The target was phenylacetic acid degradation b from Bacillales, possibly just one domain of it. The site covered a tyrosine-rich helix, the acidic loop after it, and a neighbouring stretch of strands.

Target sequence: MTAAQHRKTFDIFARVKRGDQLAHIGTVEAENEELAKVYASYTYDEEDWVEMVVVDRSELVWVRKPKWLFA

Starting antibody Fv: VH: QVQLVQSGAEVKKPGSSVKVSCKASGGNFNNAIISWVRQAPGQGLEYLGEVIVKYGLANYNKKFKGRVTITADKSTSTAYMELSSLRSEDTAVYYCARRDFRRSPSSPTPEYWGQGTMVTVSS VL: DVVMTQSPLSLPVTLGQPASISCRSSQSLPPSSYGAFLNWFQQRPGQSPRRLIYKTSDRDSGVPDRFSGSGSGTDFTLKISRVEAEDVGVYYCMQKNHSPHTFGQGTKLEIK

Computed backbone of the complex, before any changes:
Amino acid sequence: MTAAQHRKTFDIFARVKRGDQLAHIGTVEAENEELAKVYASYTYDEEDWVEMVVVDRSELVWVRKPKWLFA
Amino acid sequence: QVQLVQSGAEVKKPGSSVKVSCKASGGNFNNAIISWVRQAPGQGLEYLGEVIVKYGLANYNKKFKGRVTITADKSTSTAYMELSSLRSEDTAVYYCARRDFRRSPSSPTPEYWGQGTMVTVSS
Amino acid sequence: DVVMTQSPLSLPVTLGQPASISCRSSQSLPPSSYGAFLNWFQQRPGQSPRRLIYKTSDRDSGVPDRFSGSGSGTDFTLKISRVEAEDVGVYYCMQKNHSPHTFGQGTKLEIK
Repeated sequence: MTAAQHRKTFDIFARVKRGDQLAHIGTVEAENEELAKVYASYTYDEEDWVEMVVVDRSELVWVRKPKWLFA
Repeated sequence: QVQLVQSGAEVKKPGSSVKVSCKASGGNFNNAIISWVRQAPGQGLEYLGEVIVKYGLANYNKKFKGRVTITADKSTSTAYMELSSLRSEDTAVYYCARRDFRRSPSSPTPEYWGQGTMVTVSS
Repeated sequence: DVVMTQSPLSLPVTLGQPASISCRSSQSLPPSSYGAFLNWFQQRPGQSPRRLIYKTSDRDSGVPDRFSGSGSGTDFTLKISRVEAEDVGVYYCMQKNHSPHTFGQGTKLEIK
């Protein structure tokens, strides 16, 4: 449960109808993609999503990344 | 009808641990998501974490990383929150809250709260 | 962490009059077309919290329709159209769009 627990941040994108764009609705933290799907499903169950996608934030390819001035 | 009954008040010394129980009755406990929230005297609410009972999977507020453990026992329909390395600022009422996972359709998911457990940390 | 800031912190209201409580988040709560995952809770004196509103504007079962929620982005509001004696207590907003879930500091509603 705690030993060797390495959690990744997953961004969640979803829509309520197929004509909508997938929109970012929130995040979950999980050890892997399969657990991220469970956490996302249980956390955001107040809406009847027709599609829901999780993506490991580390897999994002940044075209423009926020810069920090020595923060 | 769902009810949550928590264990009784505790007085603890700094450095020790406390384990608060939250016994559920009614509904299907396997569908439950049990959250833990605390409230220091005269203060607001603070989220500690939750457990998805079906999978035994817990999420925690990183502020409490390494000190809080949240579990569930399906055989007794009881959830637990254990807080270790207690400090005086951990003095608070600890609440459990339950909502049940629902796939569809659109009815609101009821949310139920336990009565609270006072944990006092003093020398 | 997303900081939730409520105003006012103390709200004395004349019985039968409306009340309005503001909640502002330090980060935008996405997305406005589906409603942000912003909840409102009521804690009556000596009682456990009770969820009133979920998903910005949806009332929980058994919550009177004099309670309404609205807002988007960083600005959210709970309104009570006509305050009753039973509404005395502390009101909290909470966001669950971002981990960890965080509460506002509370607004104490009193009858003056």

All structures and outcomes here were computed rather than measured, and real binding may differ. H: and L: mark heavy and light chain residues, numbered sequentially along each chain, while target residues have no prefix.

Initially, CDR-H2 lay against helix residues L35, V38, Y39 and Y42, and CDR-H3 reached Y42 and D45. The light chain spanned the strand around I25 and the acidic E46 and E47. Each step was made on the best design so far, the baseline.

Step 1 combined H:I52->N, H:L57->D, H:S106->D and L:P31->A. H:I52 had rested on Y39 and Y42, H:L57 on L35, V38 and Y39, and L:P31 on A23 and I25, while H:S106 grazed D48. With these substitutions, predicted binding weakened. H:N52 and H:D57 both lost Y39, H:D57 also lost L35, and L:A31 made no lasting contact. Polar side chains probably suited this hydrophobic helix face poorly, though no single substitution could be blamed.

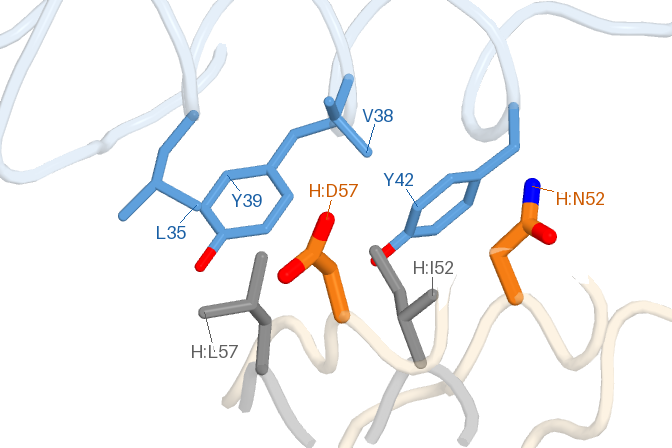
H:L57->D and H:I52->N beside L35, V38, Y39 and Y42, with old side chains gray, new ones orange and target residues blue. Here and below, any dashes link polar atoms that lie close in one sampled model; the description keeps to bonds found in a majority of the models.

Step 2 was L:Y54->F, at a framework position that just brushed E46. The variant was predicted to bind about as well as the baseline. The phenylalanine settled against E46, and the hydroxyl seemed dispensable.

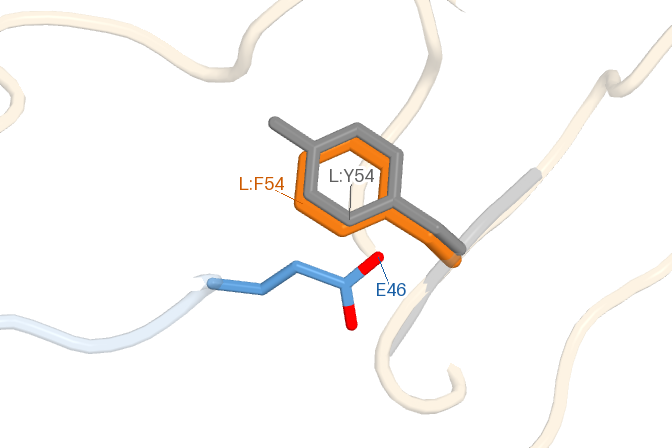
L:Y54->F beside E46.

Step 3, L:F37->A, removed a CDR-L1 ring that lay against Y44, E46 and W49. This left modelled binding essentially unchanged. Alanine hardly reached Y44, but new contacts elsewhere, including a salt bridge from L:R51 to E46, may have compensated.

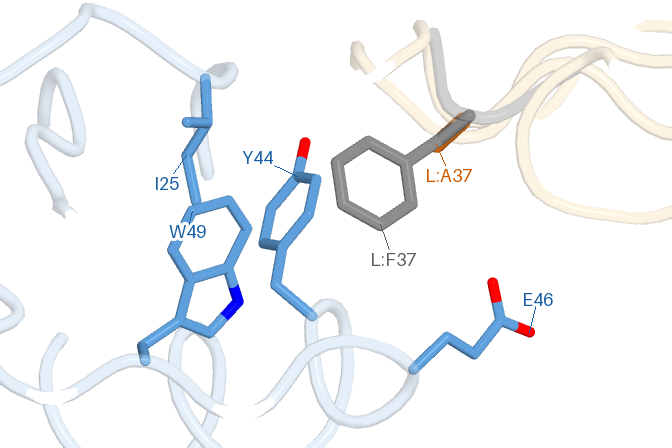
L:F37->A with I25, Y44, E46 and W49.

Step 4 was L:S99->P in CDR-L3, where serine had only skimmed T27 and E29. Computed binding was judged better, and this became the baseline. Proline sat against T27, V28 and E29, and neighbouring L:H98 gained a hydrogen bond to T27. The ring likely added contact surface while steadying the loop along the strand.

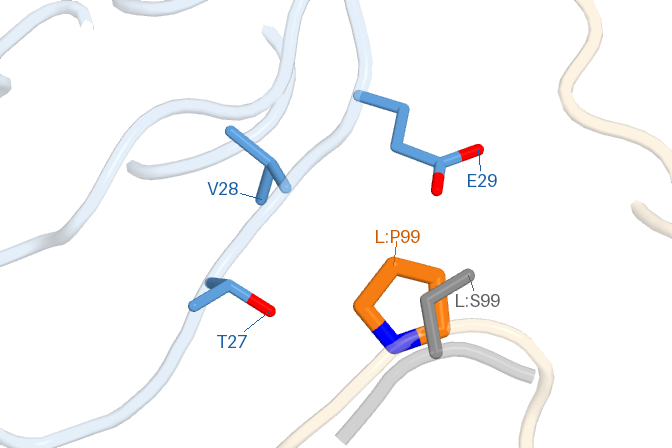
L:S99->P with T27, V28 and E29.

Step 5 paired H:K54->M with H:L57->V in CDR-H2. The lysine had grazed Y42, and the leucine covered L35, V38 and Y39. With both introduced, predicted binding hardly moved. Methionine stayed peripheral, and valine kept L35 and Y39 while H:I52 took over V38, so a smaller hydrophobic residue apparently sufficed.

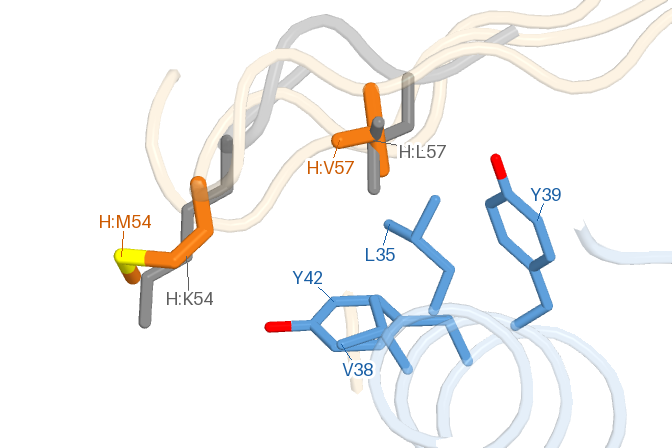
H:L57->V and H:K54->M with L35, V38, Y39 and Y42.

Step 6 made H:F101->R and H:R102->K in CDR-H3. H:F101 had leaned on Y42 and D45, and the backbone of H:R102 hydrogen-bonded to D45. The pair was predicted to bind more strongly and was carried forward. H:R101 kept Y42, hydrogen-bonded to S41 and formed a salt bridge with D45. H:K102 paired with D48, and H:R99 gained a bridge to E46. Extra positive charge plausibly complemented the acidic loop, although neither substitution was tested alone.

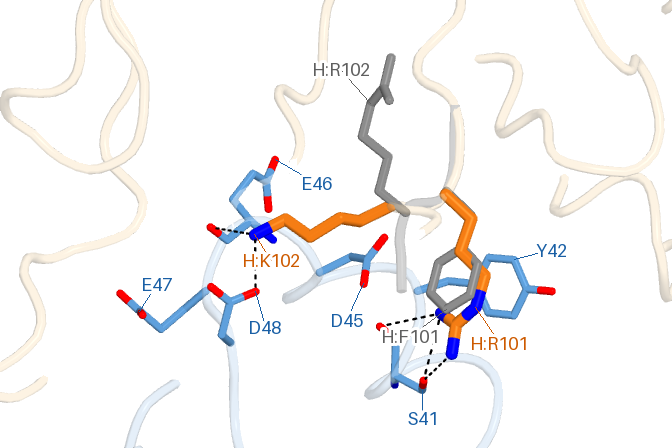
H:F101->R and H:R102->K with S41, Y42 and D45 through D48.

Step 7 combined H:T109->V and L:K96->H. The threonine had touched E46, while the lysine bridged to E46 and hydrogen-bonded with T43 and Y44. These substitutions left expected binding about the same. Valine still touched E46, and histidine hydrogen-bonded to it and to the T43 backbone, perhaps offsetting the salt bridges lost at L:96 and H:R99.

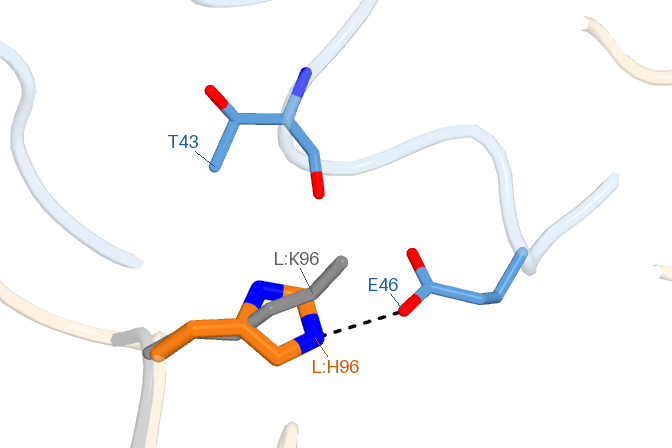
L:K96->H with T43 and E46.

Step 8 tried H:L57->Y and H:R101->K, replacing the leucine on L35, V38 and Y39 and the arginine on S41, Y42 and D45. Modelled binding was judged equivalent. Tyrosine retained L35 and Y39, and lysine preserved the S41 hydrogen bond and D45 salt bridge, suggesting that either basic residue could serve.

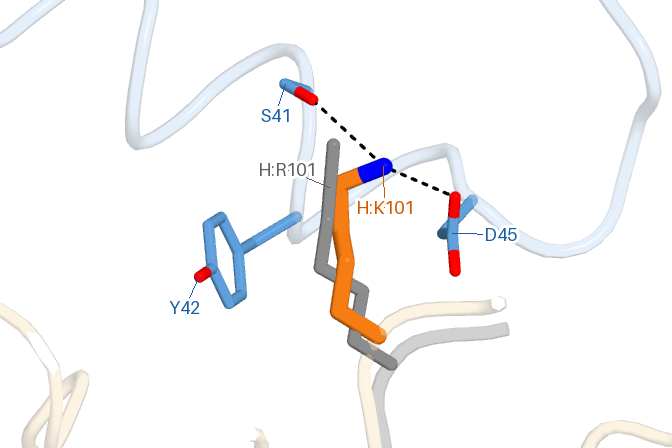
H:R101->K with S41, Y42 and D45.

Step 9 brought together H:I33->L, H:K54->F, H:T109->V and L:P31->S. H:I33 had rested on Y42 and H:T109 on E46, while H:K54 grazed Y42 and L:P31 by now only brushed H24. With this set, predicted binding improved, giving a new baseline. Each replacement made much the same contacts as before. Elsewhere, L:R51 gained a salt bridge to E46, and H:K102 lost its hydrogen bond to the E46 backbone. The contacts did not clearly explain the gain.

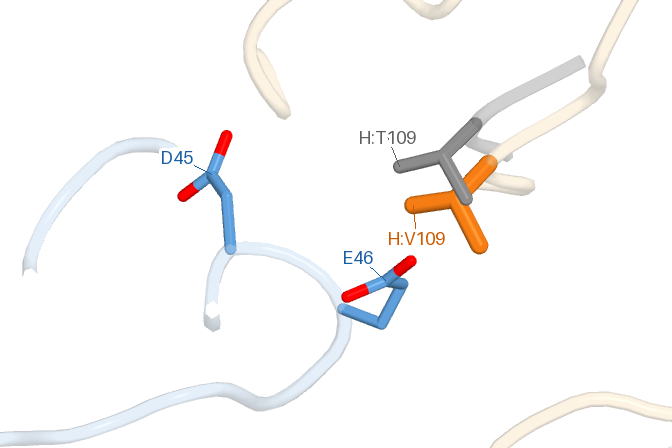
H:T109->V with D45 and E46.

Step 10 paired L:D58->T with L:K96->H. The aspartate had no stable contact, whereas the lysine engaged T43, Y44 and E46. The variant was expected to bind about as tightly as the baseline. Threonine stayed clear of the target, and histidine again exchanged the E46 salt bridge for a hydrogen bond, apparently an adequate replacement.

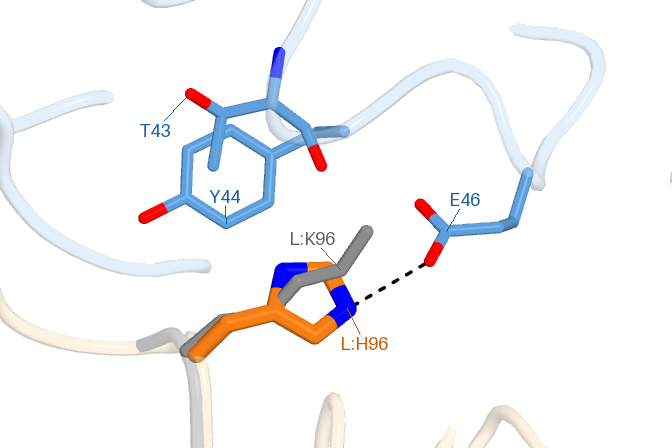
L:K96->H with T43, Y44 and E46.

Step 11 made H:R99->K and L:Y34->R. H:R99 had held the Y42 backbone and E46, while L:Y34 lay among R15, V16, A23 and W49 and hydrogen-bonded to V16 and D20. Together they left computed binding essentially unchanged. H:K99 reproduced the old contacts. L:R34 kept only V16 of its former partners but bridged to E47, possibly trading packing for charge pairing.

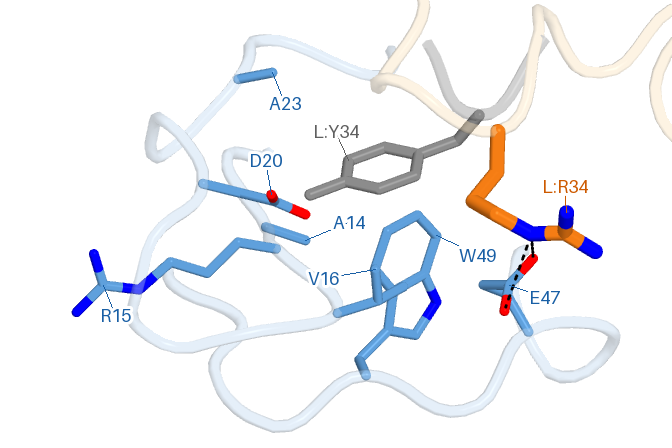
L:Y34->R with R15, V16, D20, A23, E47 and W49.

Step 12 swapped neighbours through H:R101->K and H:K102->R, whose side chains had paired with D45 and D48, respectively. Predicted binding was judged comparable. Both salt bridges survived, so charge seemed to matter more here than which residue supplied it.

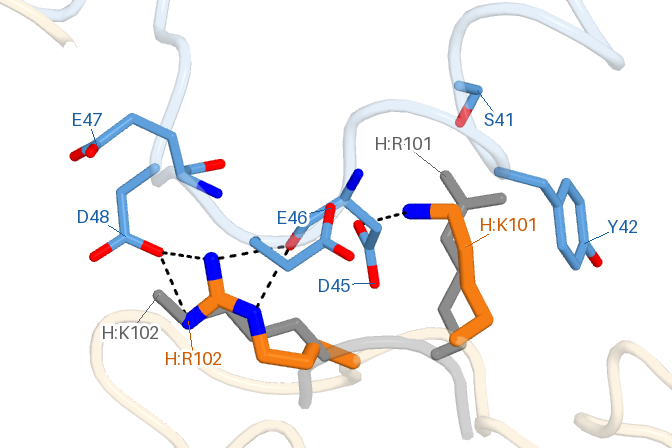
H:K102->R and H:R101->K with S41, Y42 and D45 through D48.

Step 13 combined H:E50->A, H:Y55->F, H:A58->K and L:Y34->F. H:E50 had skimmed T43, H:Y55 covered V38 and Y42, the H:A58 backbone bonded to Y39, and L:Y34 held its patch around V16, D20 and W49. With these in place, modelled binding stayed level. H:A50 made no lasting contact, H:F55 kept its packing, and the H:K58 backbone also reached R7. L:F34 lost the tyrosine's hydrogen bonds but lay against A23, I25 and W49. Neither hydroxyl appeared essential.

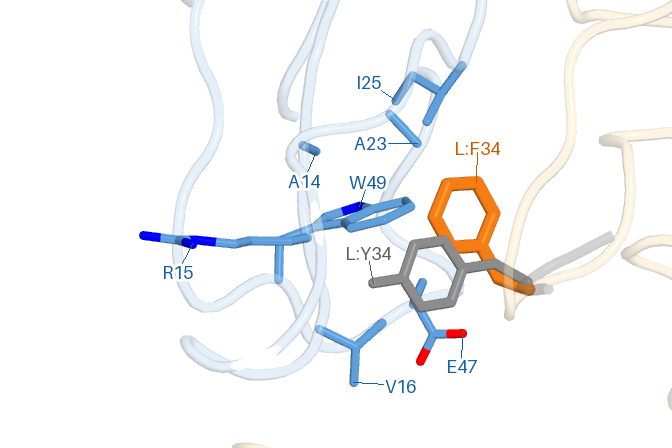
L:Y34->F with V16, A23, I25 and W49.

Step 14 introduced H:I52->V, L:P30->N, L:F37->V and L:K55->F. H:I52 had contacted Y39 and Y42, L:P30 sat on H24 and I25, L:F37 on Y44 and W49, and L:K55 touched E46 while pairing with E47. The variant was predicted to bind far more weakly. It could not be placed reliably on the target, so its contacts were unknown. Disturbing several packing sites while removing a positive charge may have been too much, since shrinking L:F37 alone had earlier been tolerated.

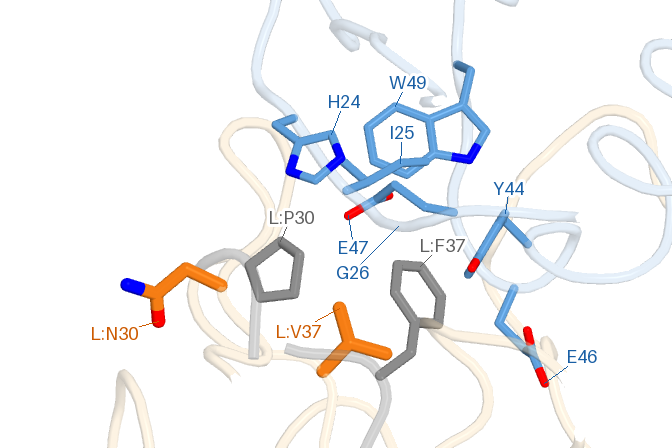
L:F37->V and L:P30->N, laid onto the earlier design's pose, with H24, I25, Y44 and W49.

Step 15 made H:R99->G, H:K102->R, L:K55->G and L:N97->D. The basic residues had paired with E46, D48 and E47, respectively, and L:N97 hydrogen-bonded with I25, T27 and Y44. This set greatly weakened predicted binding. Both glycines lost hold of the target, L:D97 lost the bond to the I25 backbone, and the CDR-H3 salt bridges to D45 and D48 disappeared. Removing positive charge beside the acidic loop was a likely cause, though the substitutions were not separated. H:K102->R was the least suspect, having been tolerated in step 12.

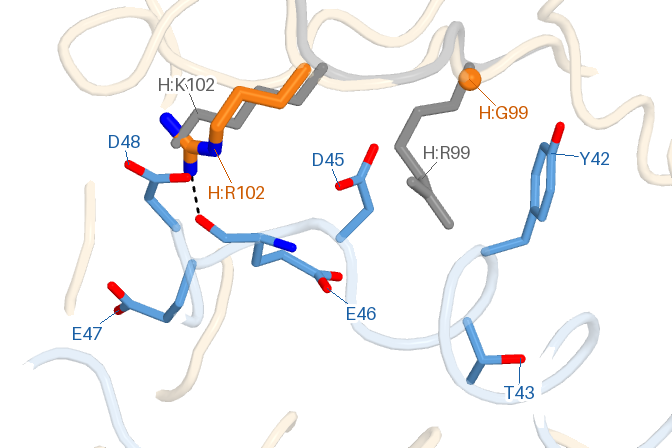
H:K102->R and H:R99->G with Y42, T43 and D45 through D48.

Step 16 was H:Y55->K, replacing the ring on V38 and Y42. Computed binding was judged about equal to the baseline. Lysine kept V38, probably through its aliphatic stem, and the Y42 contact seemed expendable at this position.

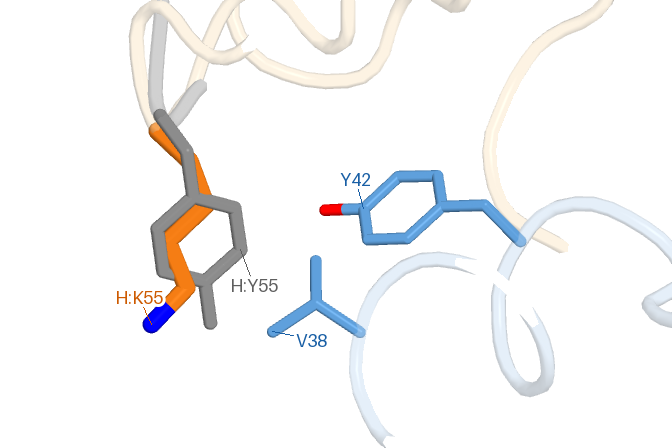
H:Y55->K with V38 and Y42.

The best design was the one from step 9, carrying H:I33->L, H:K54->F, H:F101->R, H:R102->K, H:T109->V, L:P31->S and L:S99->P. Its predicted binding was far better than that of the starting design, with moderate confidence in the modelled interface.

Final sequence: VH: QVQLVQSGAEVKKPGSSVKVSCKASGGNFNNALISWVRQAPGQGLEYLGEVIVFYGLANYNKKFKGRVTITADKSTSTAYMELSSLRSEDTAVYYCARRDRKRSPSSPVPEYWGQGTMVTVSS VL: DVVMTQSPLSLPVTLGQPASISCRSSQSLPSSSYGAFLNWFQQRPGQSPRRLIYKTSDRDSGVPDRFSGSGSGTDFTLKISRVEAEDVGVYYCMQKNHPPHTFGQGTKLEIK

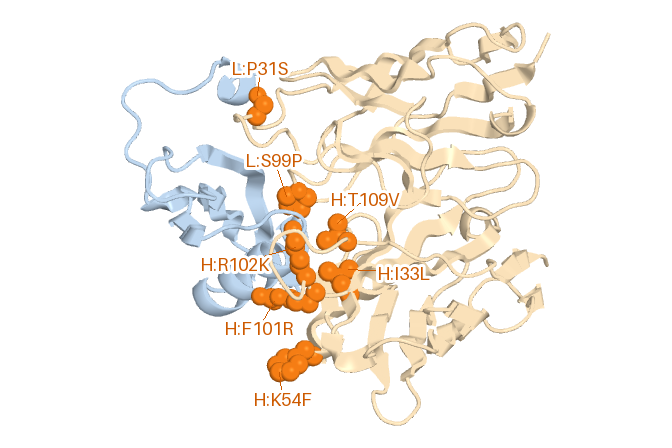
The final complex, with the target pale blue, the binder pale orange and side chains that differ from the start as orange spheres.

Overall, the predictions favored positive charge around the acidic D45 to D48 loop, with arginine or lysine at H:99, H:101 and H:102, supported by L:R51, L:K55 and lysine or histidine at L:96. On the helix they favored hydrophobic residues at H:33, H:52 and H:57, the last accepting leucine, valine or tyrosine. Along the strand they favored proline at L:99, with L:P30 and the hydrogen-bonding L:N97 retained. H:55, L:34 and L:54 were more forgiving. The changes to avoid, each seen only in combination with others, were polar residues at H:52 and H:57, several packing changes made along with the loss of L:K55, and the removal of basic side chains facing the acidic loop.